User: The target is ribosomal protein L11 methyltransferase from a termite gut metagenome.

Target sequence: MNYLEFTFHTIPSTEIIHDVLSAVLGEVGFDSFMEHECGIKGYIPKEAFNKEAMEEALRDFPLDDVRISYIWQEAEDKDWNEEWEKNRQ

Starting antibody Fv: VH: DVQLVESGGGLVQPGGSRKLSCAASGFTINSYDMHWVRQAPEMGLEWVAYIYRATSYQYYGDTVKGRFTISRDNPKNTLFLQMTSLRSEDTAMYYCAREDYGDRLYYDAMAYWGQGTSVTVSS VL: NIMLTQSPSSLAVSAGERVTMSCKSTQSLAQASDFKSVLAWYQQKPGQSPKLLIYWGSTRESGVPDRFTGSGSGTDFTLTINSVQPEDLAVYYCHQGFYPYTFGGGTKLEIK

Predicted structure:
Amino acid sequence: MNYLEFTFHTIPSTEIIHDVLSAVLGEVGFDSFMEHECGIKGYIPKEAFNKEAMEEALRDFPLDDVRISYIWQEAEDKDWNEEWEKNRQ
Amino acid sequence: DVQLVESGGGLVQPGGSRKLSCAASGFTINSYDMHWVRQAPEMGLEWVAYIYRATSYQYYGDTVKGRFTISRDNPKNTLFLQMTSLRSEDTAMYYCAREDYGDRLYYDAMAYWGQGTSVTVSS
Amino acid sequence: NIMLTQSPSSLAVSAGERVTMSCKSTQSLAQASDFKSVLAWYQQKPGQSPKLLIYWGSTRESGVPDRFTGSGSGTDFTLTINSVQPEDLAVYYCHQGFYPYTFGGGTKLEIK
């Protein structure tokens, strides 16, 4: 299954905001998340991705005064990426 | 009319300090994300610092972390850059810039720039 | 940090010629073709402050002539000037807006 990898940054960057963001993204089809310095990474199957649904959910983000930005790409094999992170830490 | 006017530059010795000001008019300083960007003589642009519009969250470029502080005075509608432990490589024209607010999801780029104030760090 | 590499570092052309310059990033700045890229282009004429030309990868800022076109996606971006005018003498910088923010090294355009 082909995944899209999103890197999300939030301003401000707090654990509470990142947790709410993960929950919001889960409702629009994201099925896994990873820590990232200024936010989170999220993964969604390419066939499940709906840009309008995701962006509407982010614009309706339930916390005030939070800026959310993102970049994305087609994901590579996730298993070797996790192996690399474990070996480097 | 949106206007940004930098001031406070000049000649300073290595290890010295200097506080730059950016006076804003035509908008409220804490309604927009603000940046400092610098340019060394005959060199490219380097992002220096950022302050978030809604709170006091601040971010810095790696070359200035721990030495520079961005701040603002909302009643005076003024942005500041406090510089300390200045080095010769900090010699540059310093610009303040306003990031436009359009959509909470998208970076709208820095559409408004001041004319800059020059800082020279020399023995 | 996302690094931006611009090429060429400089070029000289005659007025009326078409100019293309490149900006490459170390990470994708654009997603699918329907998404905006977190990339902007700035023009800096001698002795002046930078001026925003293009934002979101391909959107022209208000007042920018339509001879300026931003294109590209992913890691590869291009600024094109379709018919260079004498007043286009400047250094052109790309900039990515995904914290931590970075600029490319610039492309200097000279008019013969």

Expert: Every structure and binding outcome discussed here is computed rather than measured.

User: With each chain numbered sequentially, where does the light-chain Ser33 to Asp variant land relative to the start?

Expert: Ser33, in CDR-L1, has no steady target contact. The variant is predicted to land above the start and is carried forward. Asp only grazes target Lys51 and Glu55, while the light-chain Ala32 backbone gains a hydrogen bond to target Tyr70, so the benefit may come from how the loop settles.

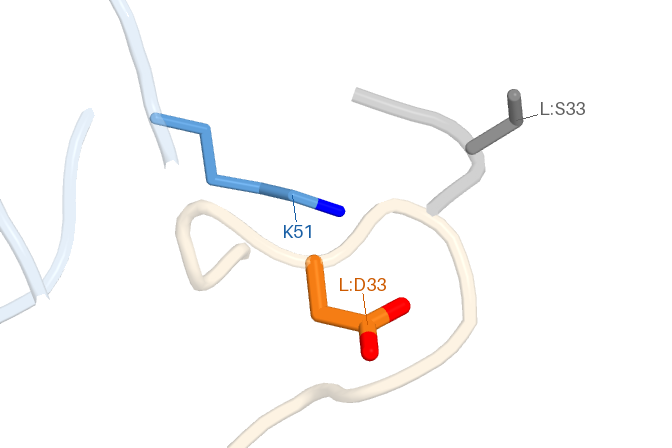
Light-chain Ser33 (gray, overlaid on the new pose) to Asp (orange), with target Lys51 (blue). Here and below, any dashes link polar atoms that lie close in one sampled model; the description keeps to bonds found in a majority of the models.

User: Would light-chain Tyr99 to Thr be an affinity-maturing replacement?

Expert: Tyr99, in CDR-L3, rests against target His9 and Cys38. The replacement erodes predicted affinity. Thr hydrogen-bonds to His9, but the packing disappears and heavy-chain Tyr59 leaves target Ile11. Polar bonds apparently cannot replace the broad ring.

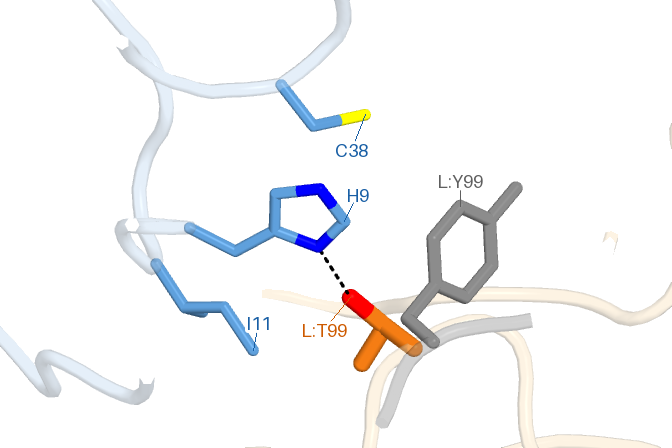
Light-chain Tyr99 to Thr, with target His9, Ile11 and Cys38.

User: Evaluate heavy-chain Tyr50 to Val plus light-chain Ser28 to Ile against the best design so far.

Expert: Tyr50, in CDR-H2, touches target Ile11 and hydrogen-bonds to target Arg67; Ser28, in CDR-L1, bonds to the target's Trp72 backbone. This variant probably underperforms. Val makes no steady contact, and Ile lies against target Gln73 instead. Losing either hydroxyl could be responsible.

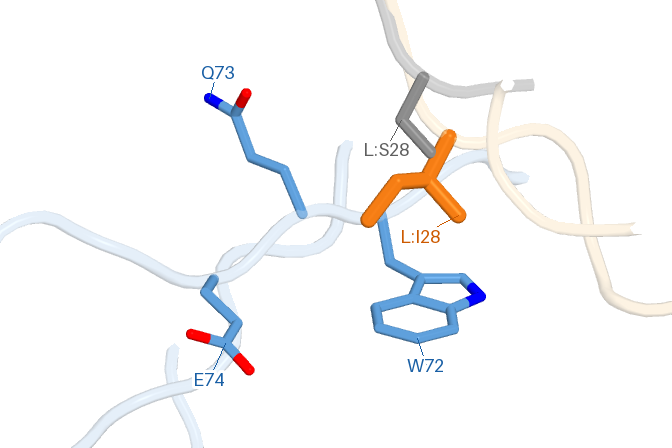
Light-chain Ser28 to Ile, with target Trp72, Gln73 and Glu74.

User: What would you expect light-chain Ala32 to Val to do to binding strength?

Expert: Ala32, in CDR-L1, touches target Lys51, Glu55 and Tyr70. Val is expected to strengthen binding and is kept. It retains those contacts and adds target Phe6, Phe49 and Met54. Filling this hydrophobic pocket seems to outweigh two lost hydrogen bonds to the target's Trp72 backbone.

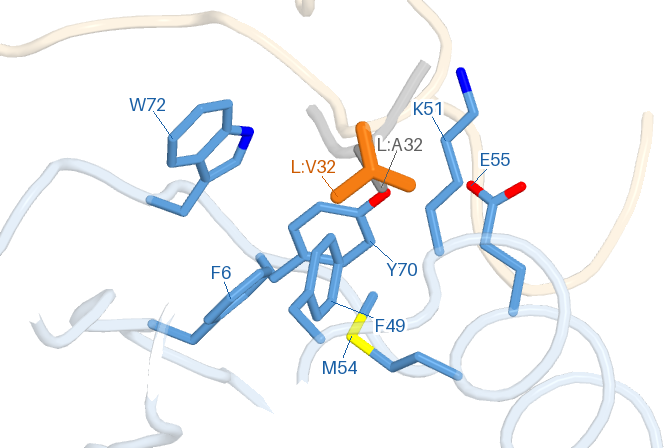
Light-chain Ala32 to Val, with target Phe6, Phe49, Met54 and Tyr70.

User: Where does heavy-chain Leu105 to Ile plus light-chain Val32 to His land?

Expert: Leu105, in CDR-H3, lies against target Glu55, Leu58 and Arg59, and Val32 fills the pocket. Predictions put the pair below the best design so far. Ile keeps Leu's partners, whereas His retains only target Lys51. A polar ring fitting the pocket poorly is the likelier cause, though this variant does not isolate it.

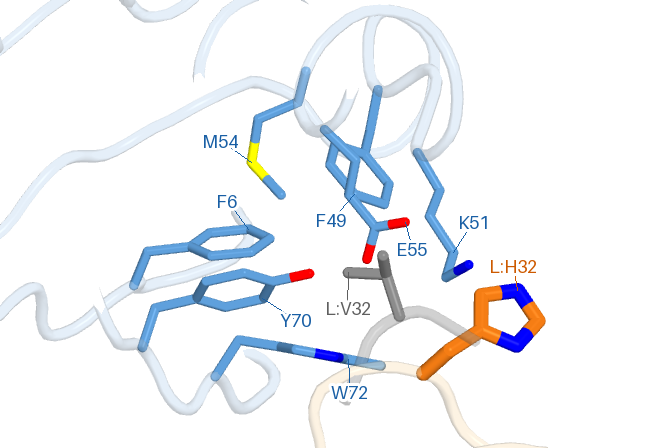
Light-chain Val32 to His, with target Phe6, Phe49, Lys51 and Met54.

User: Would heavy-chain Tyr50 to Lys mature affinity?

Expert: Tyr50 still contacts target Ile11 and Arg67. Replacing it erodes predicted affinity severely. Lys forfeits both interactions and puts a positive charge beside Arg67, while neighboring heavy-chain residues lose their packing against target Asp65. Repulsion probably compounds the loss of the ring.

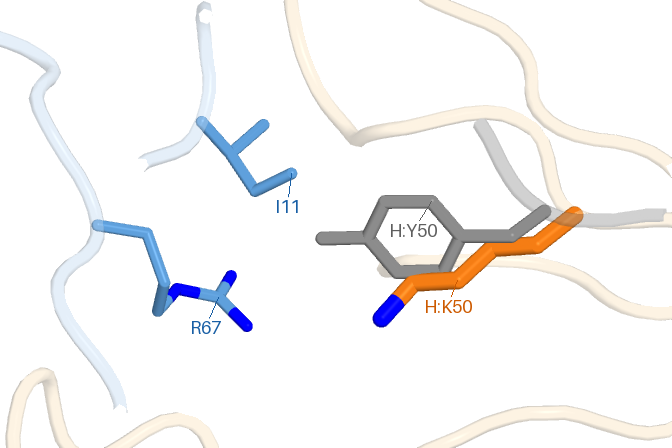
Heavy-chain Tyr50 to Lys, with target Ile11 and Arg67.

User: Evaluate heavy-chain Leu105 to Ile together with heavy-chain Tyr107 to Arg.

Expert: In CDR-H3, Leu105 touches target Glu55, Leu58 and Arg59, while Tyr107 just brushes target Arg67. The variant probably outperforms the best design so far, and both replacements are kept. Neither new residue holds a steady contact, and the loop loses bonds to target Arg59, Val66 and Ile68. However, Arg67 gains a salt bridge from heavy-chain Asp108 and packing from heavy-chain Tyr106. The loop seems to regroup around that arginine, and neither replacement can be credited alone.

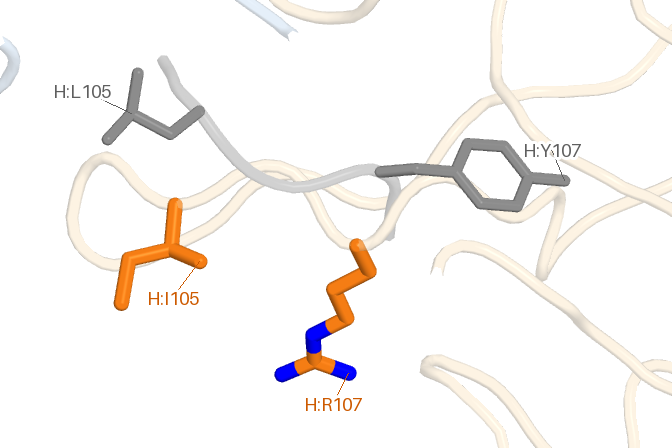
Heavy-chain Leu105 to Ile and Tyr107 to Arg, with the old binder overlaid on the new pose.

User: What should light-chain Leu29 to Val do to binding, if anything?

Expert: Leu29, in CDR-L1, scarcely reaches target Ile71. Val is predicted to weaken binding greatly. It has no steady contact, and light-chain Ser28 loses its bond to target Trp72. The contacts hardly explain so large a drop; Leu may support the loop's shape.

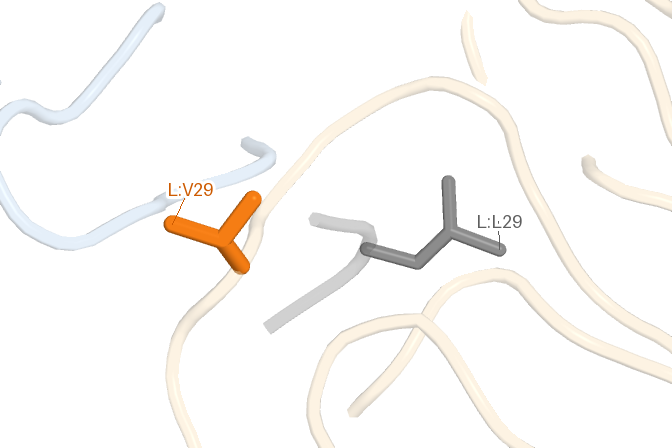
Light-chain Leu29 to Val, with the old binder overlaid on the new pose.

User: Where does heavy-chain Tyr106 to Glu plus light-chain Leu29 to Trp land?

Expert: Tyr106 leans on target Arg67, and Leu29 grazes target Ile71. The modelled variant falls far below the best design so far. Glu bonds to Arg67 through its backbone, without a salt bridge, and Trp only skims target Trp72. Hydrogen bonds to the target's Asp65, Tyr70 and Trp72 backbones vanish, suggesting that both chains are disturbed.

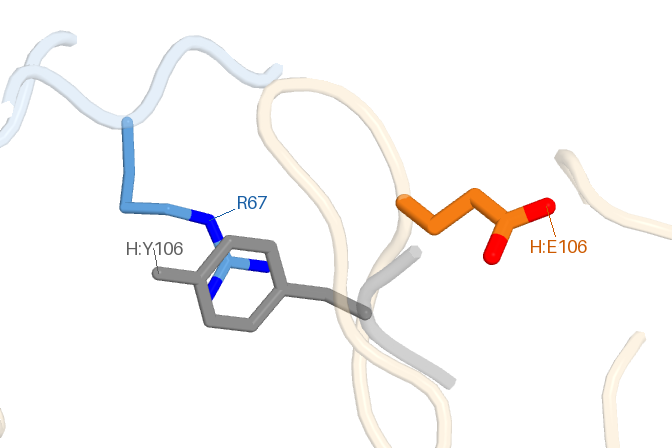
Heavy-chain Tyr106 to Glu, with target Arg67.

User: Would heavy-chain Asp103 to Ser plus light-chain Gln31 to Leu mature affinity?

Expert: Asp103, in CDR-H3, now has no steady contact; Gln31, in CDR-L1, lies against target Tyr70 and hydrogen-bonds to its backbone. Predicted affinity erodes sharply. Leu keeps the packing but loses that bond. Ser's backbone bonds to target Arg67, while heavy-chain Tyr106 stops packing there. Either loss could matter.

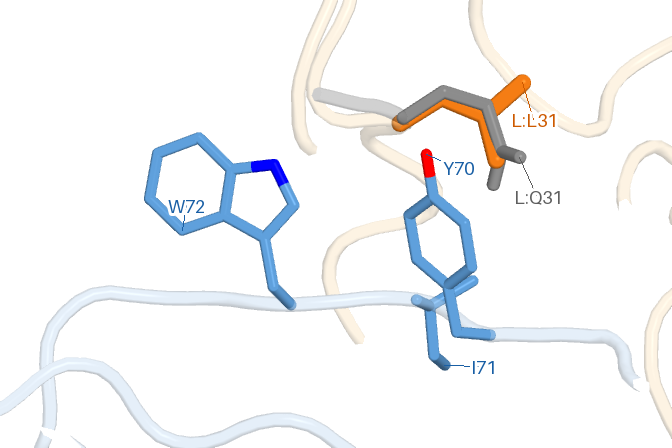
Light-chain Gln31 to Leu, with target Tyr70, Ile71 and Trp72.

User: Evaluate heavy-chain Tyr57 to Leu plus light-chain Val32 to Ile.

Expert: Tyr57, in CDR-H2, covers target Ile11, Pro12 and Ser13, and Val32 occupies the pocket. The pair probably underperforms the best design so far. Leu reaches only Ile11, while the light-chain Ile stays in the pocket but loses target Lys51. Reduced coverage at either site may explain it.

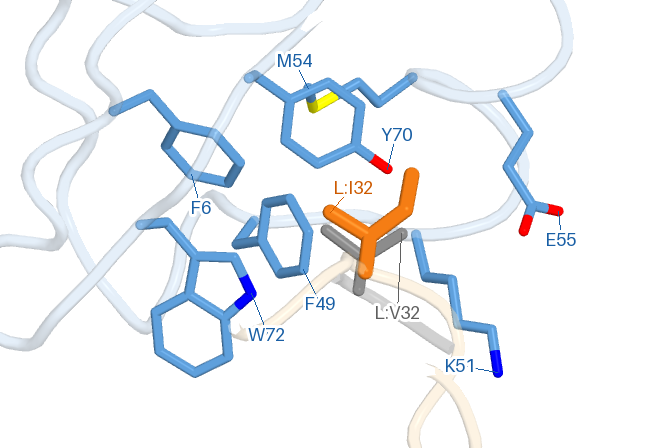
Light-chain Val32 to Ile, with target Phe6, Phe49, Lys51 and Met54.

User: What would you expect heavy-chain Asp108 to Thr to do to binding?

Expert: Asp108, in CDR-H3, forms a salt bridge with target Arg67. Binding is expected to weaken greatly. Neutral Thr finds no steady partner, and heavy-chain Tyr106 also leaves Arg67, suggesting that the charge pair anchors the loop.

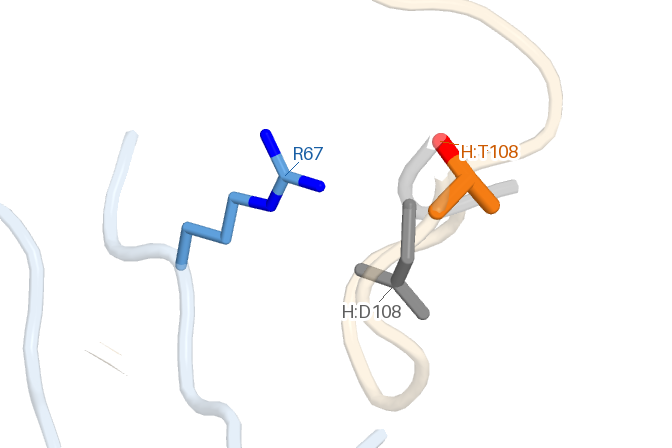
Heavy-chain Asp108 to Thr, with target Arg67.

User: Where does light-chain Ala30 to Arg plus light-chain Gln31 to Leu land?

Expert: Ala30, in CDR-L1, touches target Trp72, and Gln31 bonds to the target's Tyr70 backbone. The prediction is far below the best design so far. Arg keeps the Trp72 contact and adds a backbone bond there, while Leu again loses the Tyr70 bond. That recurring loss points to Gln's amide, although neither variant isolates it.

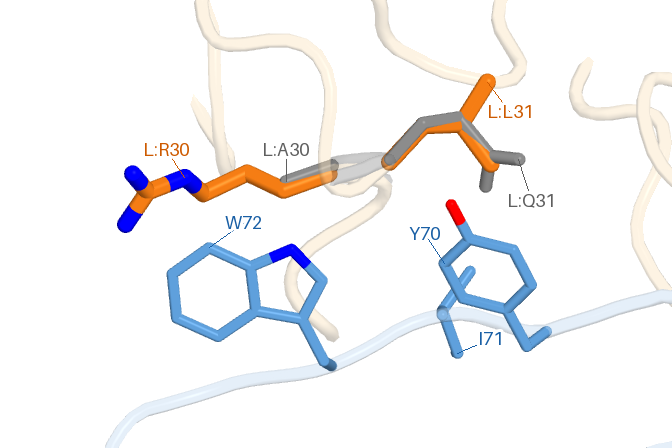
Light-chain Ala30 to Arg and Gln31 to Leu, with target Tyr70, Ile71 and Trp72.

User: Would heavy-chain Thr55 to Gln count as affinity-maturing?

Expert: Thr55, in CDR-H2, touches target Pro12. Predicted affinity stays about flat, so Thr remains. Gln makes the same contact, and its extra length apparently adds nothing.

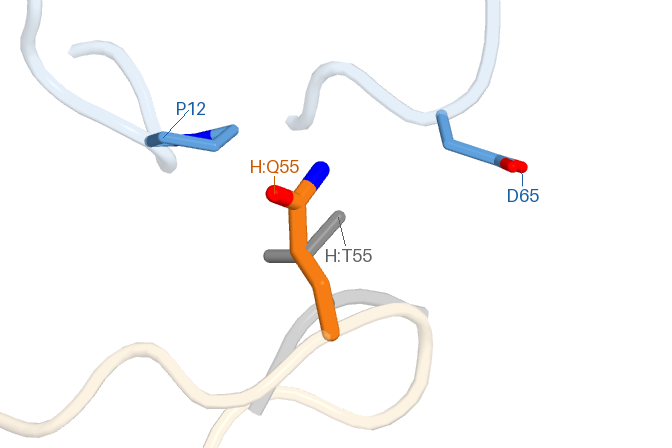
Heavy-chain Thr55 to Gln, with target Pro12 and Asp65.

User: Evaluate light-chain Ala30 to Val.

Expert: Ala30 sits against target Trp72. The variant probably underperforms the best design so far by a wide margin. Val keeps that contact and adds a backbone bond, but the heavy chain loses contacts with target Asp65 and Ser13. The local contacts do not explain the drop; extra bulk may shift the whole antibody.

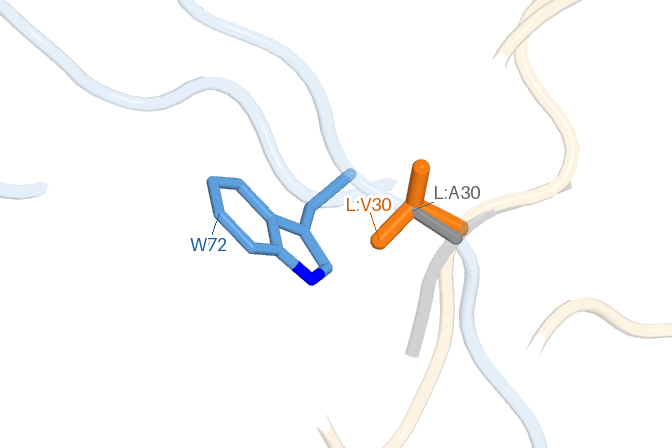
Light-chain Ala30 to Val, with target Trp72.

User: Which design is best overall?

Expert: It combines light-chain Ala32 to Val and Ser33 to Asp with heavy-chain Leu105 to Ile and Tyr107 to Arg. It is predicted to bind far better than the start, with a confidently modelled interface.

Its sequence: VH: DVQLVESGGGLVQPGGSRKLSCAASGFTINSYDMHWVRQAPEMGLEWVAYIYRATSYQYYGDTVKGRFTISRDNPKNTLFLQMTSLRSEDTAMYYCAREDYGDRIYRDAMAYWGQGTSVTVSS VL: NIMLTQSPSSLAVSAGERVTMSCKSTQSLAQVDDFKSVLAWYQQKPGQSPKLLIYWGSTRESGVPDRFTGSGSGTDFTLTINSVQPEDLAVYYCHQGFYPYTFGGGTKLEIK

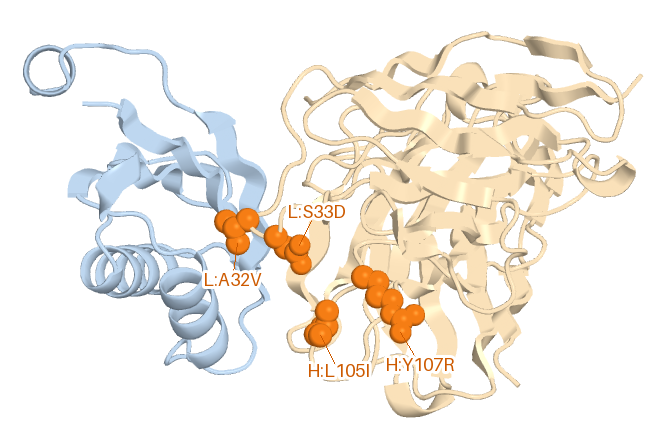
The final complex, with the target pale blue, the binder pale orange and the replaced side chains as orange spheres.

User: What does this target want from a binder?

Expert: On the heavy chain, the predictions favor surrounding target Arg67 with carboxylates at positions 33, 99 and 108 and tyrosines at 50, 52 and 106. Further tyrosines at 57 and 59 cover the surface around target Ile11.

On the light chain, they favor a compact hydrophobic Val at 32 for the pocket lined by target Phe6, Phe49 and Met54, with Asp beside it at 33. Gln at 31 bonds to the target's backbone, and aromatic rings at 98 and 99 lie over target His9 and its neighbors.

They disfavor a positive charge at heavy-chain 50, removing the acid at heavy-chain 108, and trading away the ring at light-chain 99. Light-chain Leu29 and Ala30 are also best left alone, since even modest changes in their size sharply reduce predicted binding.